A glutamate on a β-strand, with tyrosines and more acidic side chains around it, marked the site where a nanobody (VHH) was modelled against the DUF3168 domain-containing protein from Oscillospiraceae. All structures and binding effects described here were computed, and none was tested by experiment.

Target sequence: MKEPKDVRAILTATGLPVAYRMWEEGKSPDPPFCVYYAGQANNMAADGVVYFSAQRYTIELYTDAKEPETEALVERALTAAGIYWTKDETYIESEHMHEIIYEIEV

Starting nanobody: QVQLQESGGGLVQPGGSLRLSCAASGTIIELANIGWYRQAPGKERELVASIRPTGLKSYAESVEGRFTISRDNVKNTLYLQMNSLKPEDTAMYYCRDRSDFSWGQGTQVTVSS

Folding the sequences together gives this model.
Amino acid sequence: MKEPKDVRAILTATGLPVAYRMWEEGKSPDPPFCVYYAGQANNMAADGVVYFSAQRYTIELYTDAKEPETEALVERALTAAGIYWTKDETYIESEHMHEIIYEIEV
Amino acid sequence: QVQLQESGGGLVQPGGSLRLSCAASGTIIELANIGWYRQAPGKERELVASIRPTGLKSYAESVEGRFTISRDNVKNTLYLQMNSLKPEDTAMYYCRDRSDFSWGQGTQVTVSS
């Protein structure tokens, strides 16, 4: 049904700056920006053959104020791609930044 | 293989304190992006505190000012100091490396008069 998932392409389409795992030291943009990274794949195997694999990603959105419209850019892009997401939010006091964390499975 | 073991939960009165511990093997806490999550009955799990390898700490709004995440790199152990506990803090608490999507058994915190 849906196209093969390219998490970077989905995030890049939002217009936000995006990096895999981390920005190079001294090169991170001002908020808002995203970082994403893959986790371990879920596997089920029998007779040494993998029957299925689901790839999990974490997406971290950083903002310098509470910005529901910026969060919505990411959420709409994920939803349009047919991706179920869950959401957490924490605050980094020393950096004065909100961190919004999405966990997805593609 | 990463293994994380939570402990330190218990029954406490409102306003009380607890310190949770998370002993790690198969990973180096100092190098991990690791945090504490909780799940109250009938609710989704939520991230409550995290600490990065850089030492940057972050907290959910609901616990900010009351909970403190810390680590002991010699003992390879993560801590959550919970002060001014409220009934709303009642939950199963878990520690998890953010890049590892598996969950342990957790430790139960119950705040009740």

Numbering runs sequentially along each chain, without an antibody scheme. In the starting model, the nanobody's R52 (CDR2), R96 and R98 (CDR3) faced the target's glutamates, while its L47, S58 and Y59 lay along the target strand from D88 to I92. Each candidate carried one or two swaps and was compared with the working design, the best so far.

## Candidate 1: N33K/L56R

N33K/L56R left predicted binding about unchanged. In CDR1, N33 had only grazed the target's Y37 and E60, whereas lysine formed a salt bridge with E60. In CDR2, arginine kept the leucine's packing against the target's E95 and added salt bridges to E25 and E95. The new ion pairs may have only repaid the cost of taking charged groups out of water. Neither swap was kept.

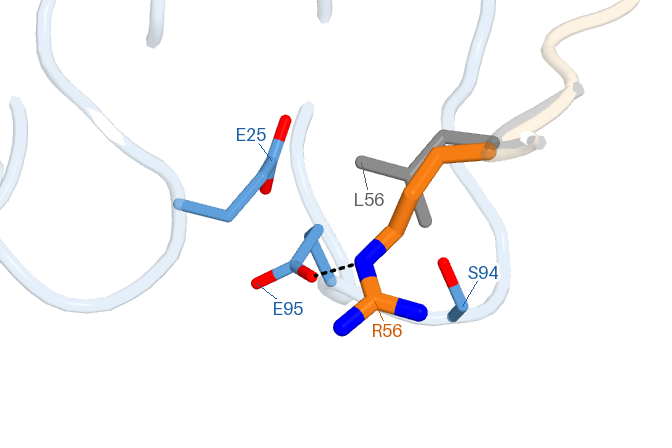
L56R near the target's E25, S94 and E95, with the old side chain gray, the new one orange and target residues blue. Only one of the repeated predictions is pictured each time, with dashes for its possible hydrogen bonds; the text goes by what most predictions agree on, which may be fewer bonds.

## Candidate 2: S58N/F101L

With S58N/F101L, the modelled interaction got much weaker. S58 had hydrogen-bonded to the target's T90 and rested against I92, while F101 in CDR3 had covered the target's G39, R56 and E103. The candidate had no reliable docking position, so its new contacts were unknown and neither swap could be singled out.

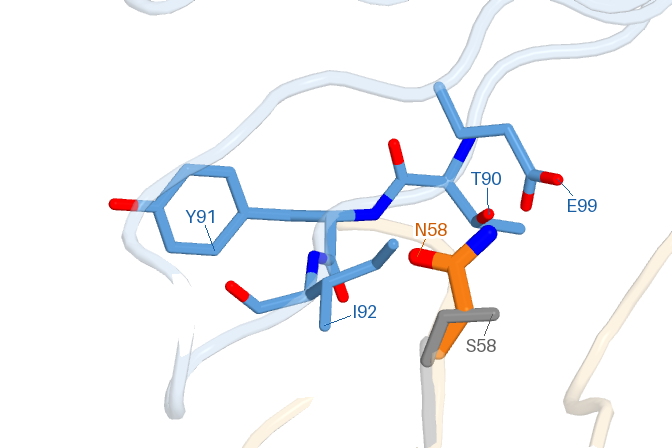
S58N, laid onto the earlier design's pose, beside the target's T90, Y91, I92 and E99.

## Candidate 3: K57E/F101L

K57E/F101L was a poorer predicted binder, again with an uncertain placement. K57 in CDR2 had only brushed the target's Y91, I92 and E93. A glutamate there might have been repelled by E93, but the simultaneous loss of the F101 ring could also explain the decline.

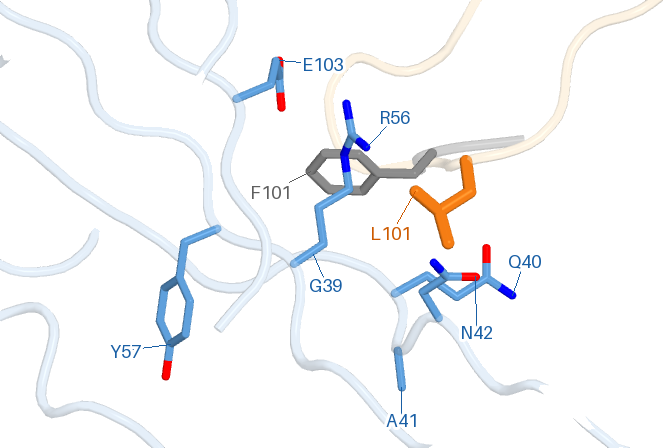
F101L with the target's G39, Q40, R56 and E103 among the surrounding residues.

## Candidate 4: R52W

R52W was predicted to weaken binding sharply. The arginine had made a salt bridge with the target's E99 and a hydrogen bond with Y62. No dependable pose emerged for tryptophan, whose bulky, uncharged ring was probably a poor match for this acidic spot.

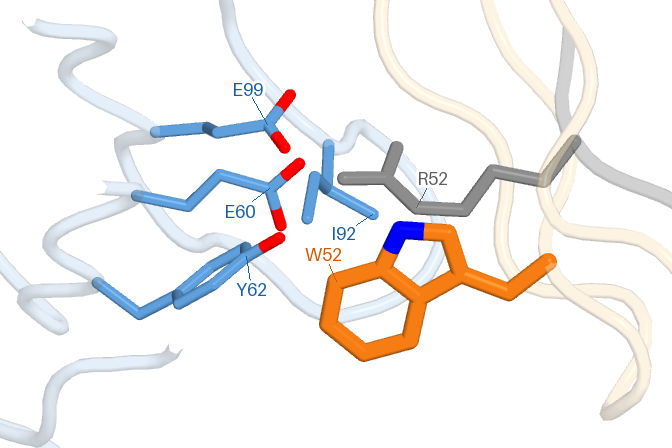
R52W among the target's E60, Y62, I92 and E99.

## Candidate 5: S58L/Y59D

S58L/Y59D was far inferior by the score and could not be placed with confidence. Leucine removed the hydroxyl that had bonded to the target's T90, and added bulk beside the strand. Y59 had paired with the target's Y91 through the backbone, which aspartate could in principle also do, but its charge may have been unwelcome near E93. The two effects could not be separated.

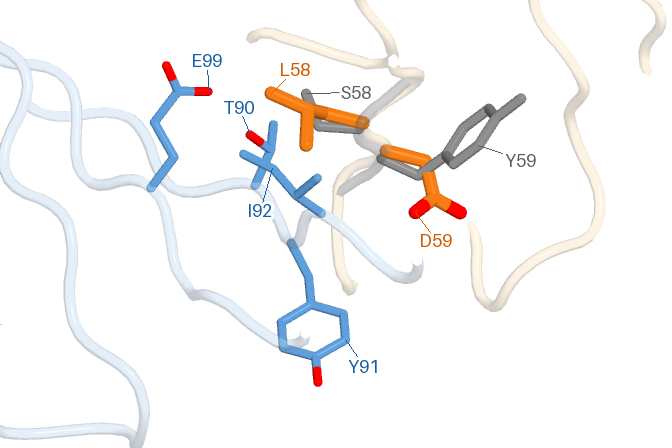
S58L/Y59D, laid onto the earlier design's pose, along the target's T90, Y91 and I92.

## Candidate 6: R96L

R96L was expected to be a much weaker binder. Leucine could not replace the arginine's salt bridge with the target's E103, and the model no longer settled on a pose. The starting interface apparently depended on that ion pair.

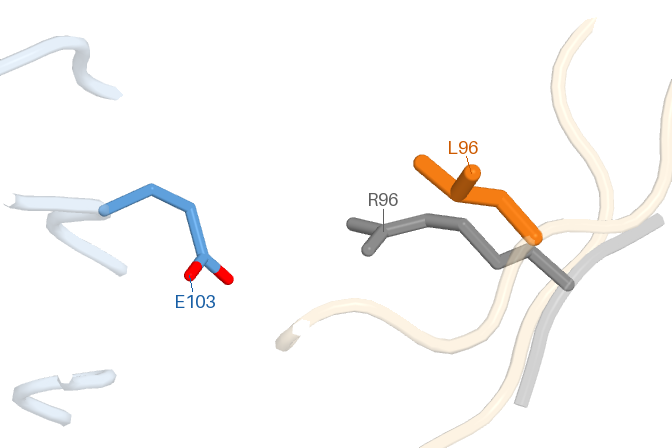
R96L opposite the target's E103.

## Candidate 7: K57H/F101L

K57H/F101L made a far poorer predicted binder, with no trustworthy pose. Histidine replaced a lysine that had scarcely met the target, while leucine again replaced the ring lying on the target's G39, R56 and E103. Its recurrence in weaker candidates made F101L a suspect, but it was never tested alone.

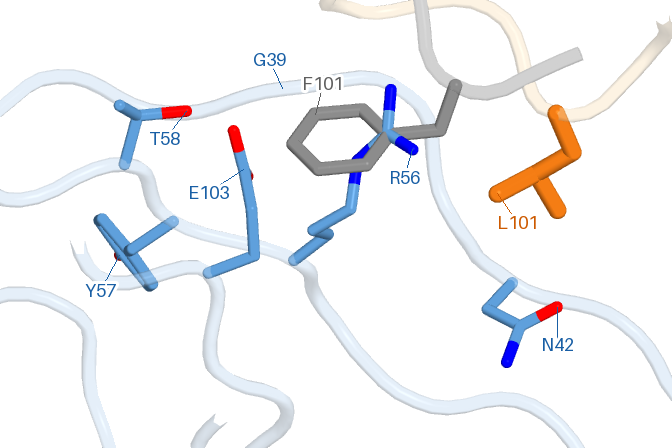
F101L near the target's G39, R56, T58 and E103.

## Candidate 8: R52Y/R98Y

After R52Y/R98Y, the modelled interaction became far weaker and its geometry uncertain. Both arginines had paired with the target's E99, and R98 had also bridged to E60 and lain against I101. Tyrosines can pack and donate hydrogen bonds, but they probably could not make up for the positive charge lost over these glutamates.

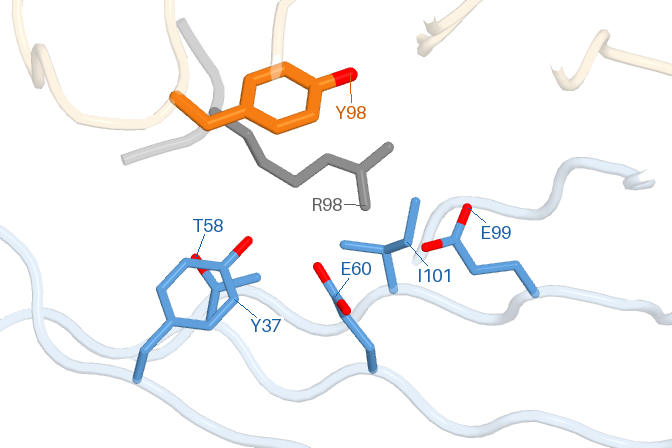
R98Y, laid onto the earlier design's pose, with the target's Y37, T58, E60, E99 and I101.

## Candidate 9: Y59R

Y59R was about level by the score and was not adopted. Arginine preserved the backbone hydrogen bond to the target's Y91, packed against that residue and reached E93 with a salt bridge. The extra contacts brought no clear benefit, suggesting that the main chain did the useful work here.

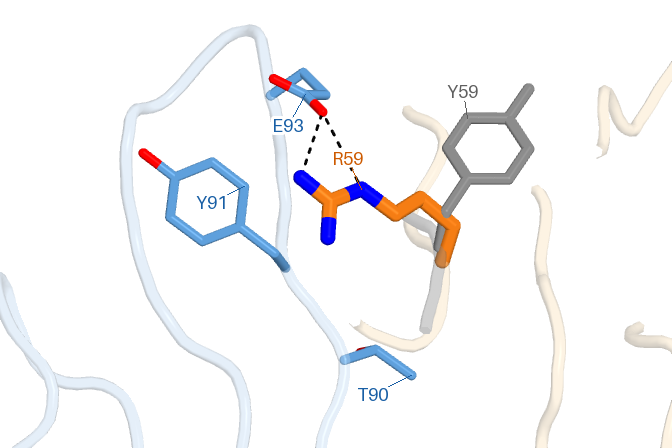
Y59R beside the target's T90, Y91 and E93.

## Candidate 10: F101N

F101N was predicted to weaken binding greatly. Replacing the ring that had covered the target's G39, R56 and E103 with a small amide left no credible pose. This interface may have needed the ring's packing, or asparagine in particular may have fitted badly.

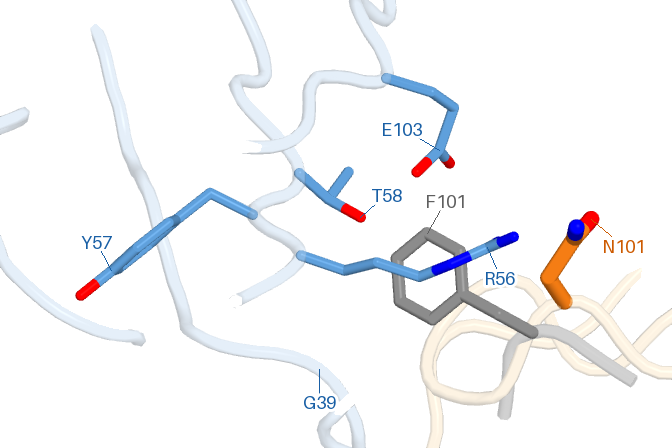
F101N facing the target's G39, R56, T58 and E103.

## Candidate 11: R52K

R52K was a far better predicted binder. Lysine kept the arginine's salt bridge to the target's E99 and hydrogen bond to Y62, while adding a salt bridge to E60 and packing against Y62. The nanobody's N33 also gained a hydrogen bond to E60. The compact ammonium group probably fitted between the glutamates better than arginine's broad guanidinium, while retaining the charge that tryptophan and tyrosine had lacked. This candidate became the working design.

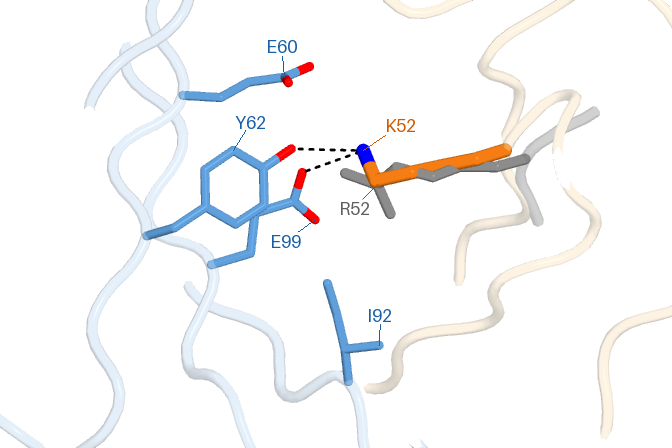
R52K with the target's E60, Y62, I92 and E99.

## Candidate 12: K57I/S58G

The modelled interaction got stronger with K57I/S58G. Like the lysine before it, I57 only skimmed the target's Y91, I92 and E93. Glycine gave up the serine's hydrogen bond to T90 and its packing on I92, and the nanobody's K52 stopped packing against the target's Y62.

These contacts did not explain the gain. Glycine may have given CDR2 more room beside the strand, consistent with the poorer candidates carrying asparagine or leucine there, but neither swap was isolated. Both joined R52K in the working design.

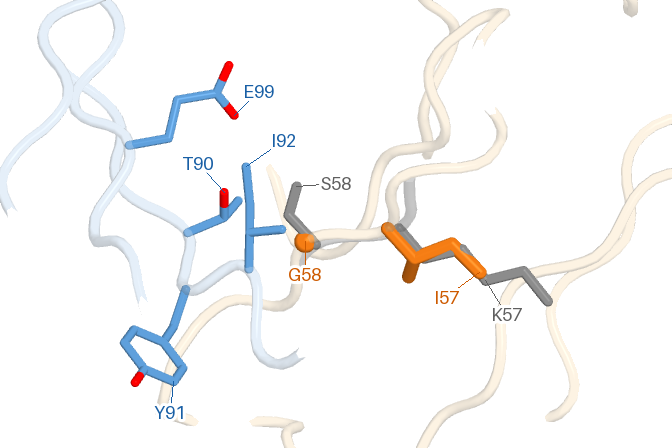
K57I/S58G alongside the target's T90, Y91, I92 and E99.

## Candidate 13: R96L/S99E

R96L/S99E was superior by the score. L96 made no lasting contact, so the salt bridge to the target's E103 was gone. The nanobody's new E99 kept the serine's packing on the target's Y37, packed against and salt-bridged to R21, and made a backbone-to-backbone hydrogen bond with Q40.

Elsewhere, the nanobody's L31 gained a backbone hydrogen bond to the target's R21, its N33 packed on Y37, and its P53 met M22. Its K52 lost the hydrogen bond to Y62, and its R98 lost contact with the target's T58 and the salt bridge to the target's E99.

R96L alone had been very damaging in the starting design. The new anchor at R21 may have compensated, although the intervening swaps could also have made R96 dispensable. Both swaps were carried forward.

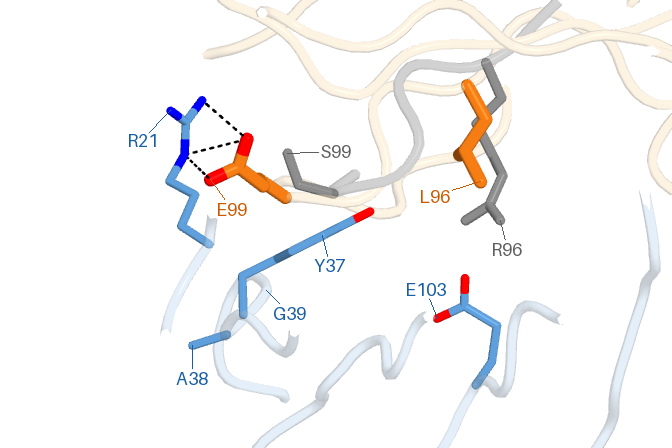
R96L/S99E with the target's R21, Y37, G39 and E103.

## Candidate 14: F101T

F101T made no appreciable difference to predicted binding. Phenylalanine had by now been packing against the target's R56 and E103, and threonine touched only R56. The contrast with F101N could reflect either threonine's branched shape or an interface now better anchored elsewhere. The working design kept F101.

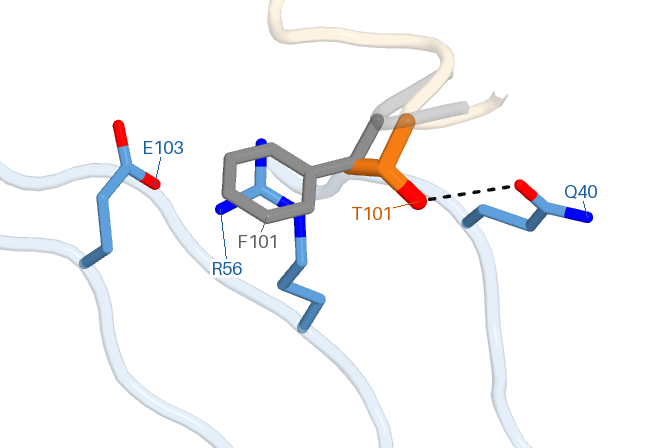
F101T near the target's Q40, R56 and E103.

## Candidate 15: L31F

L31F was expected to be a weaker binder. The leucine in CDR1 had made a backbone hydrogen bond to the target's R21, whereas phenylalanine held no persistent contact. Because that bond used the main chain, the larger side chain probably acted indirectly by shifting the loop. The swap was dropped.

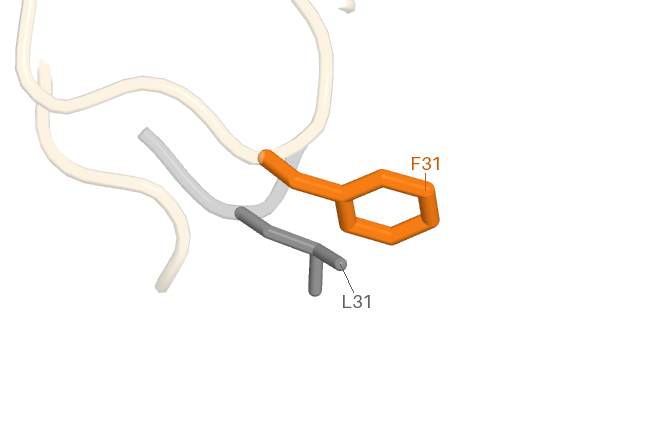
L31F, with no target residue close enough to be drawn.

## Candidate 16: L31R

L31R was inferior by the score and was also dropped. The backbone bond to the target's R21 again disappeared. The nanobody's N33 traded packing on the target's Y37 for a hydrogen bond, its P53 left M22, and its R98 lost a hydrogen bond to Y37. Repulsion from R21 was possible, but the similar result with uncharged phenylalanine suggested that leucine's shape helped position the loop.

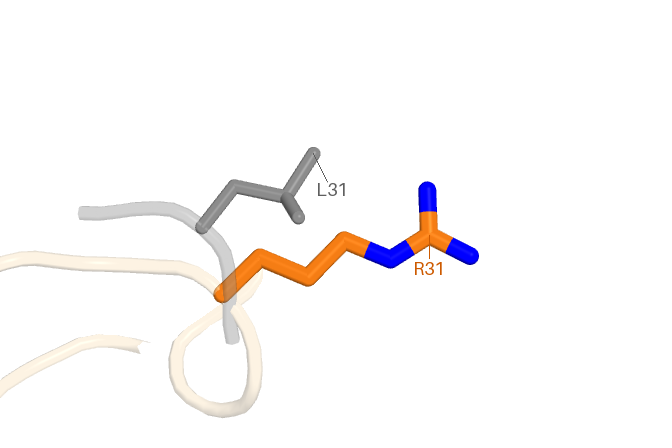
L31R, with no target residue near enough to appear.

## What this target wants from a binder

The best design was candidate 13, which carried R52K/K57I/S58G/R96L/S99E. It had a confidently modelled interface and was a far better predicted binder than the starting nanobody.

Final sequence: QVQLQESGGGLVQPGGSLRLSCAASGTIIELANIGWYRQAPGKERELVASIKPTGLIGYAESVEGRFTISRDNVKNTLYLQMNSLKPEDTAMYYCLDREDFSWGQGTQVTVSS

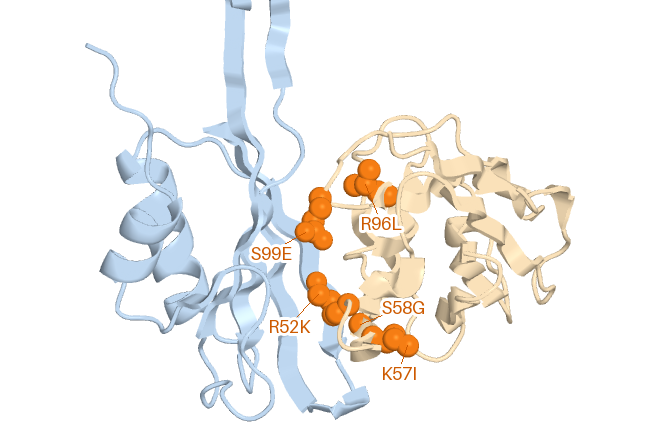
The final complex, with the target pale blue, the nanobody pale orange and the side chains that differ from the start as orange spheres.

The predictions favored positive charge over the target's E60 and E99, best supplied by lysine at nanobody position 52, with R98 also reaching E60, Y37 and I101. They favored glutamate at nanobody position 99, in combination with L96, facing the target's R21, and leucine at position 31, whose backbone bonded to the same arginine.

Along the target's D88 to I92 strand, the favored design used backbone hydrogen bonds from L47 and Y59, with isoleucine at nanobody position 57 and glycine at 58. Its F101 lay against the target's R56, where threonine served about as well in the final background.

The models argued against aromatic residues at nanobody position 52, phenylalanine or arginine at 31 and, less certainly, larger side chains at 58. In the starting background, they also disfavored asparagine at 101 and the loss of R96 alone. Extra salt bridges from positions 33, 56 and 59 brought no predicted gain, so the placement of a charge appeared to matter more than the number of ion pairs.